# Fitting a nanobody to a nematode globin surface

A site that mixes greasy side chains with charges poses a chemical dilemma: a binder must cover the former without stripping water from the latter and leaving them unpaired. The target here, a globin family profile domain-containing protein from Acrobeloides nanus, presents such a surface, with aromatic, aliphatic and charged residues spread over helices and a short loop. All structures and binding effects below are computed predictions, and none comes from an experiment.

Target sequence: MNSLSKYLYNIGERHVKFAARGFKPEYWDIFQDAIEYSLTDHIATLEDFDEKQKADAIAAWRKLALYVITHLKRGFNDLMAKENHHKH

Starting nanobody: QVQLQESGGGLVQPGGSLRLSCAASGDLSGVLAMGWYRQAPGHQRELVAVKSDYPLIIYTESVKGRFTISRDNARKMVYLQMNSLKPEDTAVYYCNALELDLAGGDIGFLPYWGQGTQVTVSS

The two are predicted to dock like this:
């Protein structure tokens, strides 16, 4: 696991403690939506790029957003599953 | 700080309609989404609908096609139109706003809640 993926995984794990305090699983989707569309809106305003270049940039940012969310969710879900297993 | 105030709850017969309103005030600059949750006696508070500042809209499965969330950003209002109401929709409905806080190197999610408004669907 590289440094970035480990960092994101650890942030995901830290959010397990917030589940009892009101953290909701849909928050990850809301966060992904904000990342994707704020960057897409910015890219759409760039006048020095053609439509192909803008489409390529949007696709790259969507892949980055997916990478971030995937590792956050993995850290969260893996620790939630481990804690539920130990409660037997 | 964000303050939320719900209105529009009440008693209605099955098949009826209600429109919930939520007025938001305070600093909304960090708010990513607003929505509605509900809590029936003996149950946890559950998502009903959420609408982000972007195109994302999420409904819980049991309300799809019957409930519609909308927002009036100029008036800082969020609404829930509830049609074809069923007894299982009986709950206290809470307006919710979700603020993102990235201070301190973490991804913080700060939910704000209204006081709740009772919706009762009974024959």
């Amino acid at each position: 696991m590289n440094s970035l993926s480990k960092y994101l995984y650890n942030i995901g794990e830290r959010h397990v403690k917030f589940a009892a305090r009101g953290f909701k699983p849909e928050y990850w989707d809301i966060f992904q939506d904000a990342i994707e569309y704020s960057l897409t809106d910015h890219i759409a305003t760039l006048e020095d790029f053609d439509e192909k270049q803008k489409a390529d940039a949007i696709a790259a940012w969507r892949k980055l957003a997916l990478y971030v969310i995937t590792h956050l969710k993995r850290g969260f879900n893996d620790l939630m599953a481990k804690e539920n297993h130990h409660k037997h | 700080q964000v303050q939320l105030q719900e209105s529009g709850g009440g008693l209605v017969q099955p098949g009826g309609s209600l429109r919930l309103s939520c007025a938001a005030s305070g600093d909304l600059s960090g708010v990513l989404a607003m929505g509605w949750y509900r809590q029936a006696p003996g149950h946890q508070r559950e998502l009903v609908a959420v609408k982000s500042d972007y195109p994302l809209i999420i409904y819980t499965e049991s309300v799809k096609g019957r409930f519609t969330i909308s927002r009036d950003n100029a008036r800082k209002m969020v609404y829930l139109q509830m049609n074809s109401l069923k007894p299982e929709d009986t709950a206290v409905y809470y307006c919710n706003a979700l603020e993102l806080d990235l201070a301190g190197g973490d991804i913080g999610f700060l939910p704000y809640w209204g006081q709740g408004t009772q919706v009762t669907v009974s024959s």

Residues are numbered sequentially along each chain, without an antibody numbering scheme. Each mutant is compared with the working design, the best so far. The starting nanobody has no reliably predicted binding position.

## 1. P55R

P55R, in CDR2, scores above the start and becomes the working design. The nanobody now docks, with its Arg55 lying against the target's Tyr37, forming a salt bridge to Asp41 and a backbone hydrogen bond to Asp33. Replacing proline supplies both a positive charge and a backbone NH, and either could suit this acidic stretch.

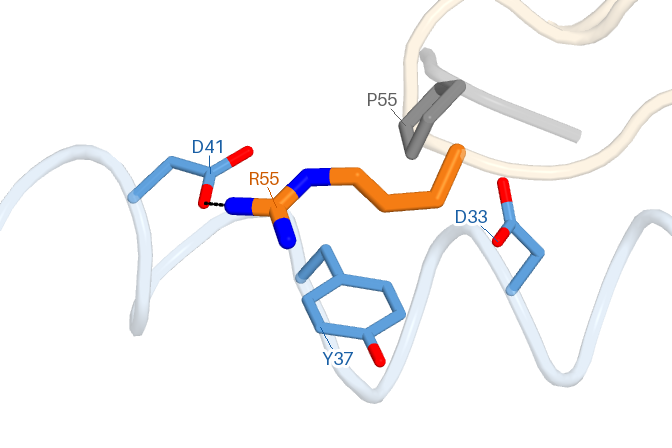
P55R beside target Asp33, Tyr37 and Asp41, with the old side chain gray, the new one orange and target residues blue. Each close-up shows one of several predicted models, with close polar atoms joined by dashes; some don't hold up in repeat predictions, and the text doesn't count them.

## 2. S52F, I58L, D106K

This mutant, combining S52F, I58L and D106K, scores far below the working design and has no dependable placement. Phenylalanine cannot reproduce the hydrogen bond from binder Ser52 to target Asp33, and lysine reverses the charge that paired binder Asp106 with target Arg14. Either seems more disruptive than I58L at the interface's edge.

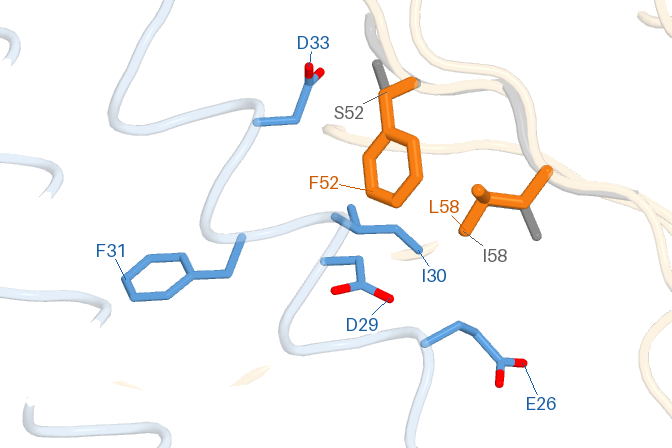
S52F and I58L, laid onto the earlier pose, near target Glu26, Asp29 and Asp33.

## 3. L32Y, Y54M, F109W

With L32Y, Y54M and F109W, the design falls far below the working design, and docking becomes uncertain. All three original residues make packing contacts: binder Leu32 with target Ile30 and Ala34, binder Tyr54 with the helix around target Tyr37, and binder Phe109 with an aromatic cluster. Added bulk or the lost tyrosine ring could be responsible.

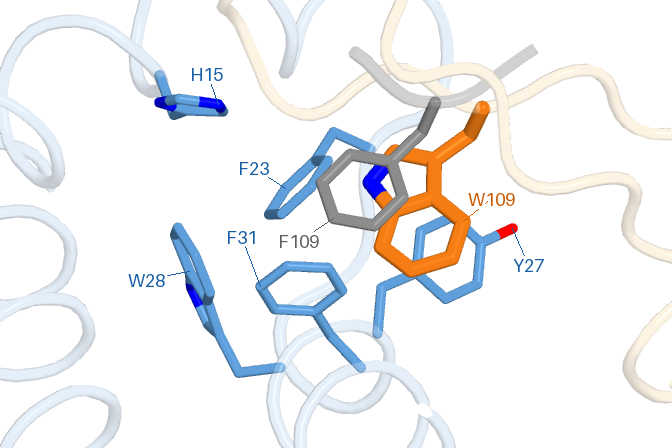
F109W among target His15, Phe23, Tyr27, Trp28 and Phe31.

## 4. F109I

F109I alone scores below the working design, again without a reliable pose. In CDR3, Phe109 contacts the target's His15, Phe23, Tyr27, Trp28 and Phe31. A shorter, branched side chain probably cannot span that cluster in this arrangement.

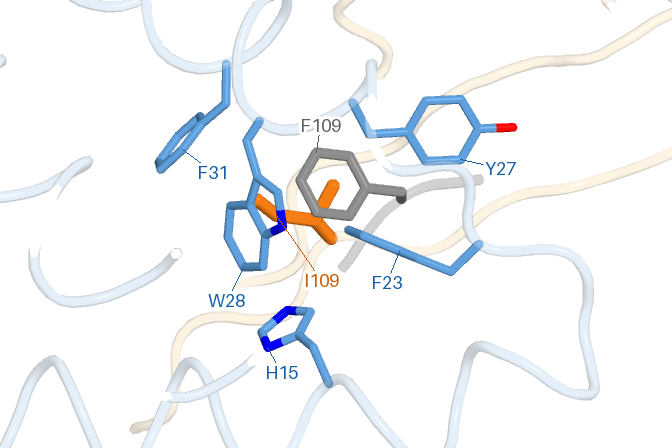
F109I with target His15, Phe23, Tyr27, Trp28 and Phe31.

## 5. S52G, I107Y, F109I

Together, S52G, I107Y and F109I score above the working design and are carried forward. The pose shifts. Binder residue 107 leaves target Ile11, Phe31 and Leu72 to lie against Phe18, Arg21, Gly22, Phe23 and Tyr27, hydrogen bonding to Arg21's backbone. Binder Ile109 covers only target Tyr27 and Phe31. Binder Gly52 gives up serine's bond to target Asp33, but the backbone at 53 and 54 now engages that residue. The effect of F109I evidently depends on its companions.

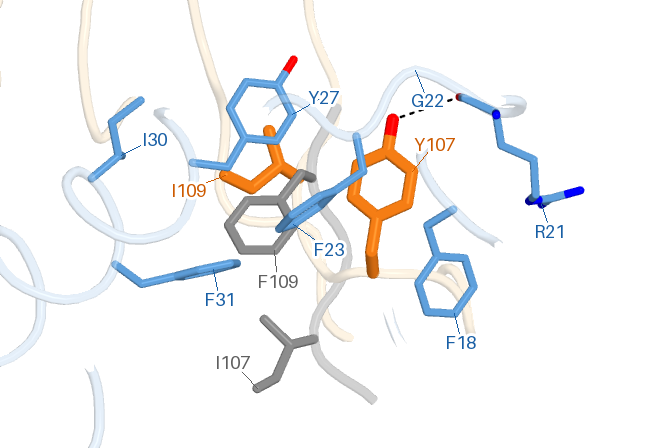
I107Y and F109I, with the old binder laid onto the new pose, near target Phe18, Arg21, Phe23, Tyr27 and Phe31.

## 6. D53F, R55H, Y107L

D53F, R55H and Y107L leave the mutant below the working design. Both CDR2 positions retain their backbone bonds to target Asp33, whereas binder Leu107 only grazes target Phe23 and Phe31. Losing tyrosine's broad ring and hydrogen bond is the likeliest cost.

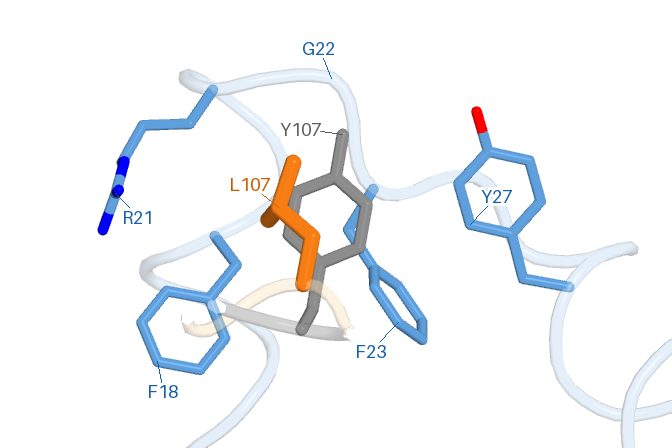
Y107L beside target Phe18, Arg21, Gly22, Phe23 and Tyr27.

## 7. L98I

The single CDR3 mutation L98I scores below the working design. Isoleucine keeps the contact with target Tyr27 and adds Ile30, but binder Tyr107 loses touch with target Gly22. Branching nearer the backbone may nudge the loop, so an extra contact need not be a gain.

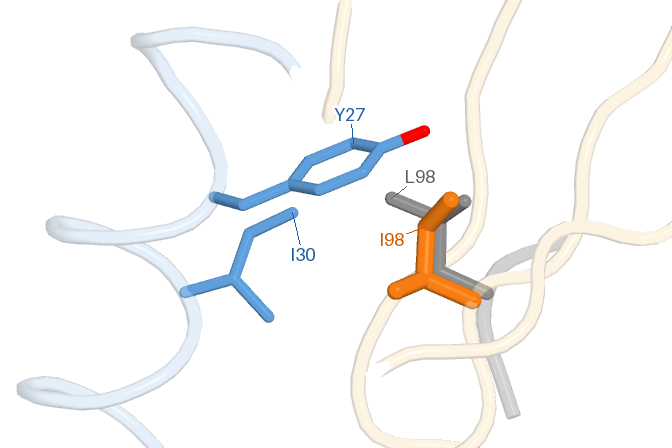
L98I next to target Tyr27 and Ile30.

## 8. Y54H, L56R, P111F

The combination of Y54H, L56R and P111F comes in below the working design. Binder Arg56 gains a salt bridge to target Asp33 but loses leucine's backbone bond to it, and binder His54 loses that bond too, along with target Glu36 and Thr40. The pose moves, with binder Phe111 reaching the target's 21–23 loop. These new contacts apparently fail to repay the loosened CDR2.

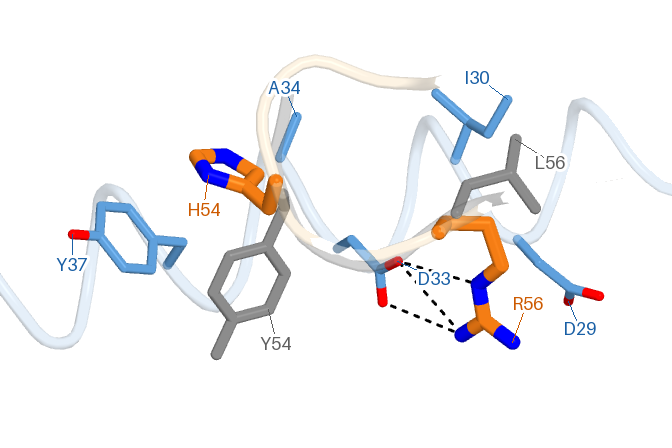
Y54H and L56R, with the old binder laid onto the new pose, near target Asp29, Ile30, Asp33 and Tyr37.

## 9. I58R, Y107I, I109F

I58R, Y107I and I109F score far below the working design. The nanobody docks differently: its Arg58 pairs with target Asp33, its Phe109 returns to target His15, Trp28 and Phe31, and its Ile107 contacts only target Ile11. Restoring the original residues at 107 and 109 sacrifices tyrosine's hold on the target loop, a plausible source of the drop.

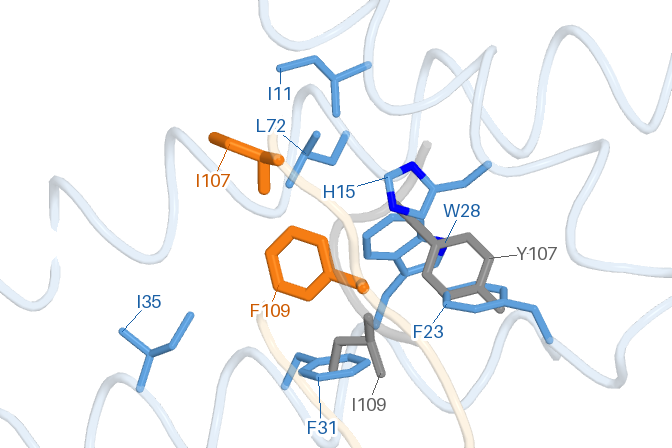
I109F and Y107I, with the old binder laid onto the new pose, near target Ile11, His15, Trp28 and Phe31.

## 10. L56F, L98Y, Y107E

A mutant carrying L56F, L98Y and Y107E lands far below the working design and cannot be placed with confidence. Larger rings replace the leucines that meet target Ile30 and Tyr27, while a carboxylate replaces the tyrosine beside target Phe18 and Phe23. Crowding and the cost of burying charge may both contribute.

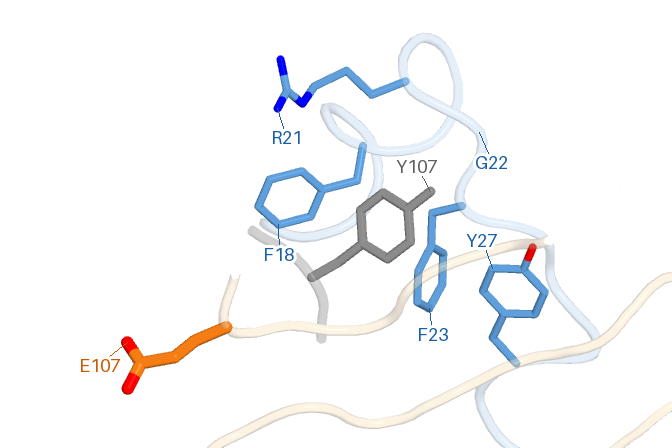
Y107E, laid onto the earlier pose, near target Phe18, Arg21, Phe23 and Tyr27.

## 11. L32F, A33V, L100F

L32F, A33V and L100F put the mutant below the working design. Both new phenylalanines reach target Phe31, and binder Val33 stays on target Ile30. The pose shifts, however, separating framework Tyr37 from target Lys24 and Glu26, and framework Leu47 from Glu26. The extra bulk may lever the nanobody's body away.

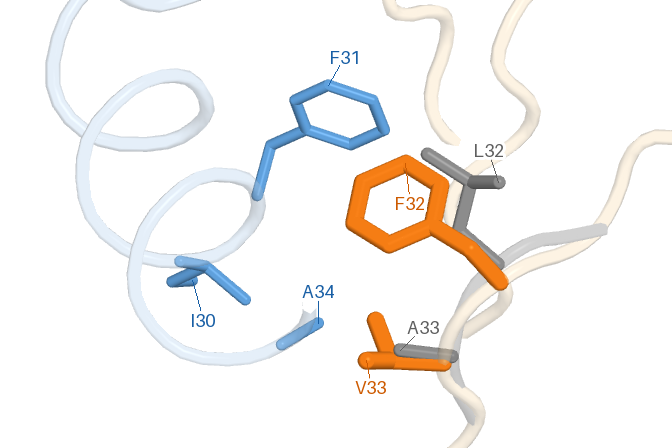
L32F and A33V, with the old binder laid onto the new pose, near target Ile30, Phe31 and Ala34.

## 12. D53E, Y54R, L56D

Mutating CDR2 with D53E, Y54R and L56D gives a score below the working design's. In a shifted pose, all three positions lose their backbone bonds to target Asp33, and only binder Arg54 keeps a steady contact, with target Tyr37. Aspartate at binder position 56 is probably repelled by target Asp29 and Asp33.

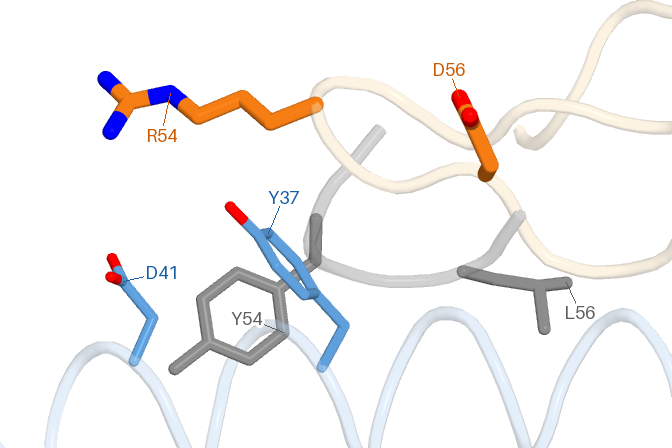
Y54R and L56D, with the old binder laid onto the new pose, near target Tyr37 and Asp41.

## 13. D53E, L98Y, I109V

D53E, L98Y and I109V together score far below the working design, leaving no trustworthy pose. The mutations lengthen an acid near target Asp33, enlarge the residue against target Tyr27 and trim the one against Tyr27 and Phe31. Their separate effects cannot be untangled.

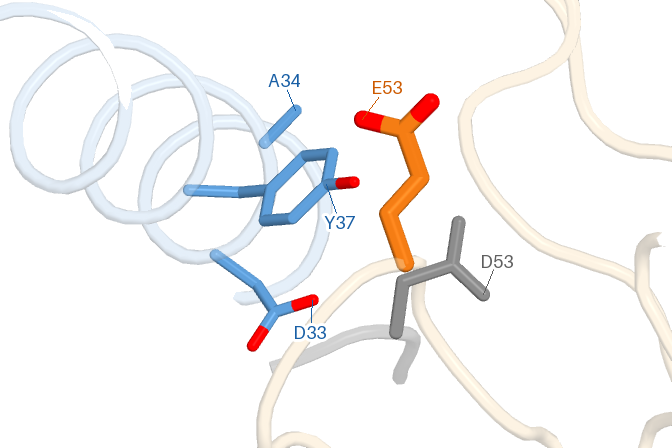
D53E near target Asp33, Ala34 and Tyr37.

## 14. D53N, I58L, D106S

With D53N, I58L and D106S, the mutant scores above the working design and replaces it. Binder Asn53 keeps aspartate's contacts without setting a negative charge beside target Asp33, which may relieve repulsion. Binder Leu58 sits more lightly on target Asp29. Binder Ser106 surrenders a salt bridge to target Arg21, but its neighbors Gly105 and Tyr107 gain hydrogen bonds to target Arg21 and Gly22, respectively.

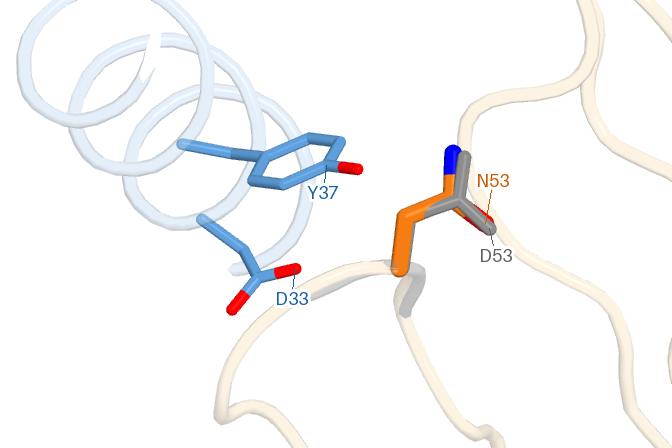
D53N beside target Asp33 and Tyr37.

## 15. L56V, Y107I, P111D

L56V, Y107I and P111D drop the score far below the working design's. Binder Ile107 keeps none of tyrosine's contacts, and the shorter Val56 no longer reaches target Ile30. Binder Asp111 adds a salt bridge to target Lys24 and a hydrogen bond to Tyr27, seemingly too little to offset the lost packing.

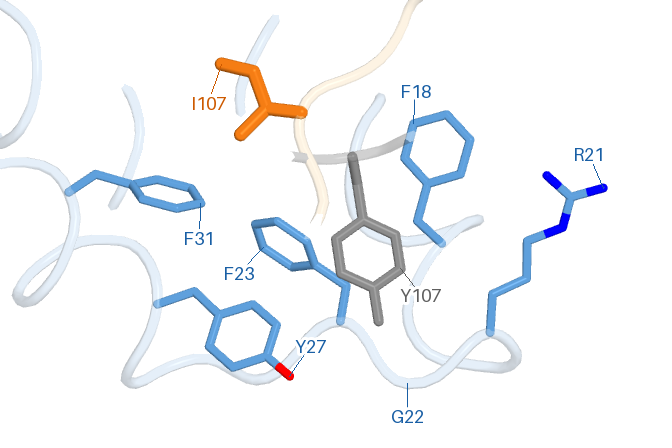
Y107I near target Phe18, Arg21, Phe23 and Tyr27.

## 16. L110I

L110I scores above the working design and is kept. Neither side chain at this CDR3 position makes steady target contact. Elsewhere, binder Leu32 gains target Phe31 and binder Ser106 gains target Phe18, while two hydrogen bonds to the target loop disappear. The contacts offer no clear explanation, though an effect on CDR3's shape is possible.

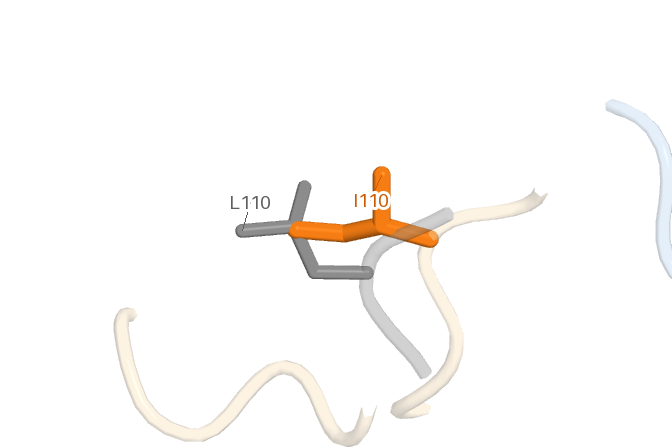
L110I, with no target residue close enough to draw.

## 17. L58D, S106A, G108E

The mutant with L58D, S106A and G108E scores far below the working design and has no settled docking position. Binder Asp58 would face target Glu26 and Asp29, and binder Glu108 replaces a flexible glycine beside target Phe31. These acids look more damaging than the hydroxyl lost beside target Phe18.

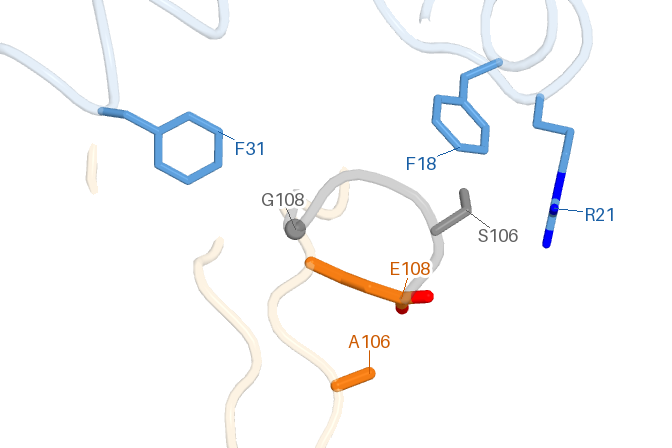
S106A and G108E, laid onto the earlier pose, near target Phe18, Arg21 and Phe31.

## 18. G30R, A33G, V50L

G30R, A33G and V50L lift the score above the working design's, and all are retained. Where binder Val50 only brushes target Ile30, leucine rests against both Ile30 and Glu26. Binder Gly33 withdraws from Ile30, perhaps making room, while binder Arg30 has no steady contact. Binder Tyr107 also gains a hydrogen bond to target Phe23's backbone. Better packing is plausible, though no mutation is isolated.

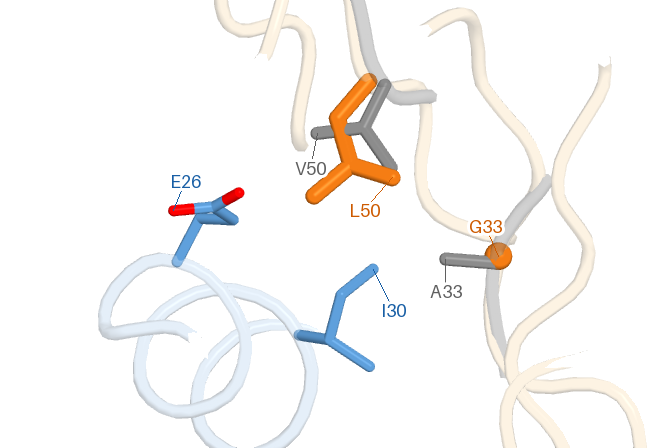
V50L and A33G beside target Glu26 and Ile30.

## 19. R55Y, Y107D, I109F

R55Y, Y107D and I109F score far below the working design. Binder Tyr55 loses arginine's salt bridge, by now with target Glu36. Binder Asp107 still touches target Phe18 and Phe23 but loses the other contacts, including both hydrogen bonds. Binder Phe109 adds target Phe23, which apparently cannot compensate.

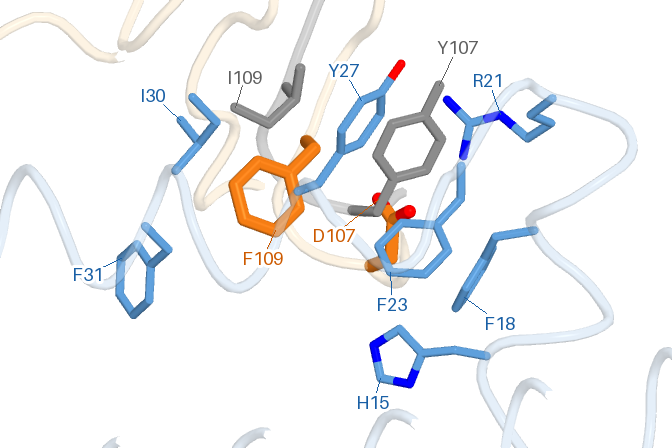
Y107D and I109F near target Phe18, Arg21, Phe23, Tyr27 and Phe31.

## What this target wants

The best design is mutant 18, which scores far above the start and has a confidently predicted interface. It carries G30R, A33G, V50L, S52G, D53N, P55R, I58L, D106S, I107Y, F109I and L110I.

Final nanobody: QVQLQESGGGLVQPGGSLRLSCAASGDLSRVLGMGWYRQAPGHQRELVALKGNYRLILYTESVKGRFTISRDNARKMVYLQMNSLKPEDTAVYYCNALELDLAGGSYGIIPYWGQGTQVTVSS

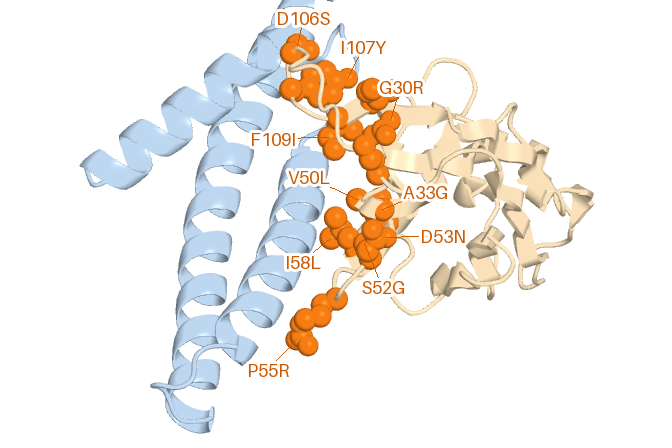
The final complex, with the target pale blue, the binder pale orange and side chains that differ from the start as orange spheres.

The predictions favor tyrosine at binder position 107, with its ring against target Phe18, Phe23 and Tyr27 and hydrogen bonds to the loop's backbone. Every mutant replacing it scores lower, though each has other mutations too. They also favor a CDR2 whose backbone at 53–56 holds target Asp33, with neutral asparagine at 53, tyrosine at 54, arginine at 55 beside target Glu36 and leucine at 56.

Between these anchors, target Tyr27, Ile30 and Phe31 are best served in the models by medium-sized aliphatic residues: leucine at binder positions 32, 50 and 98, and isoleucine at 109 when Gly52 and Tyr107 accompany it. Framework Tyr37, Leu47 and Trp113 complete the interface around target Lys24 and Glu26. The predictions argue against new acids facing the target's acidic helix, larger rings at binder positions 32 and 98, and salt bridges gained at the expense of packing or backbone hydrogen bonds.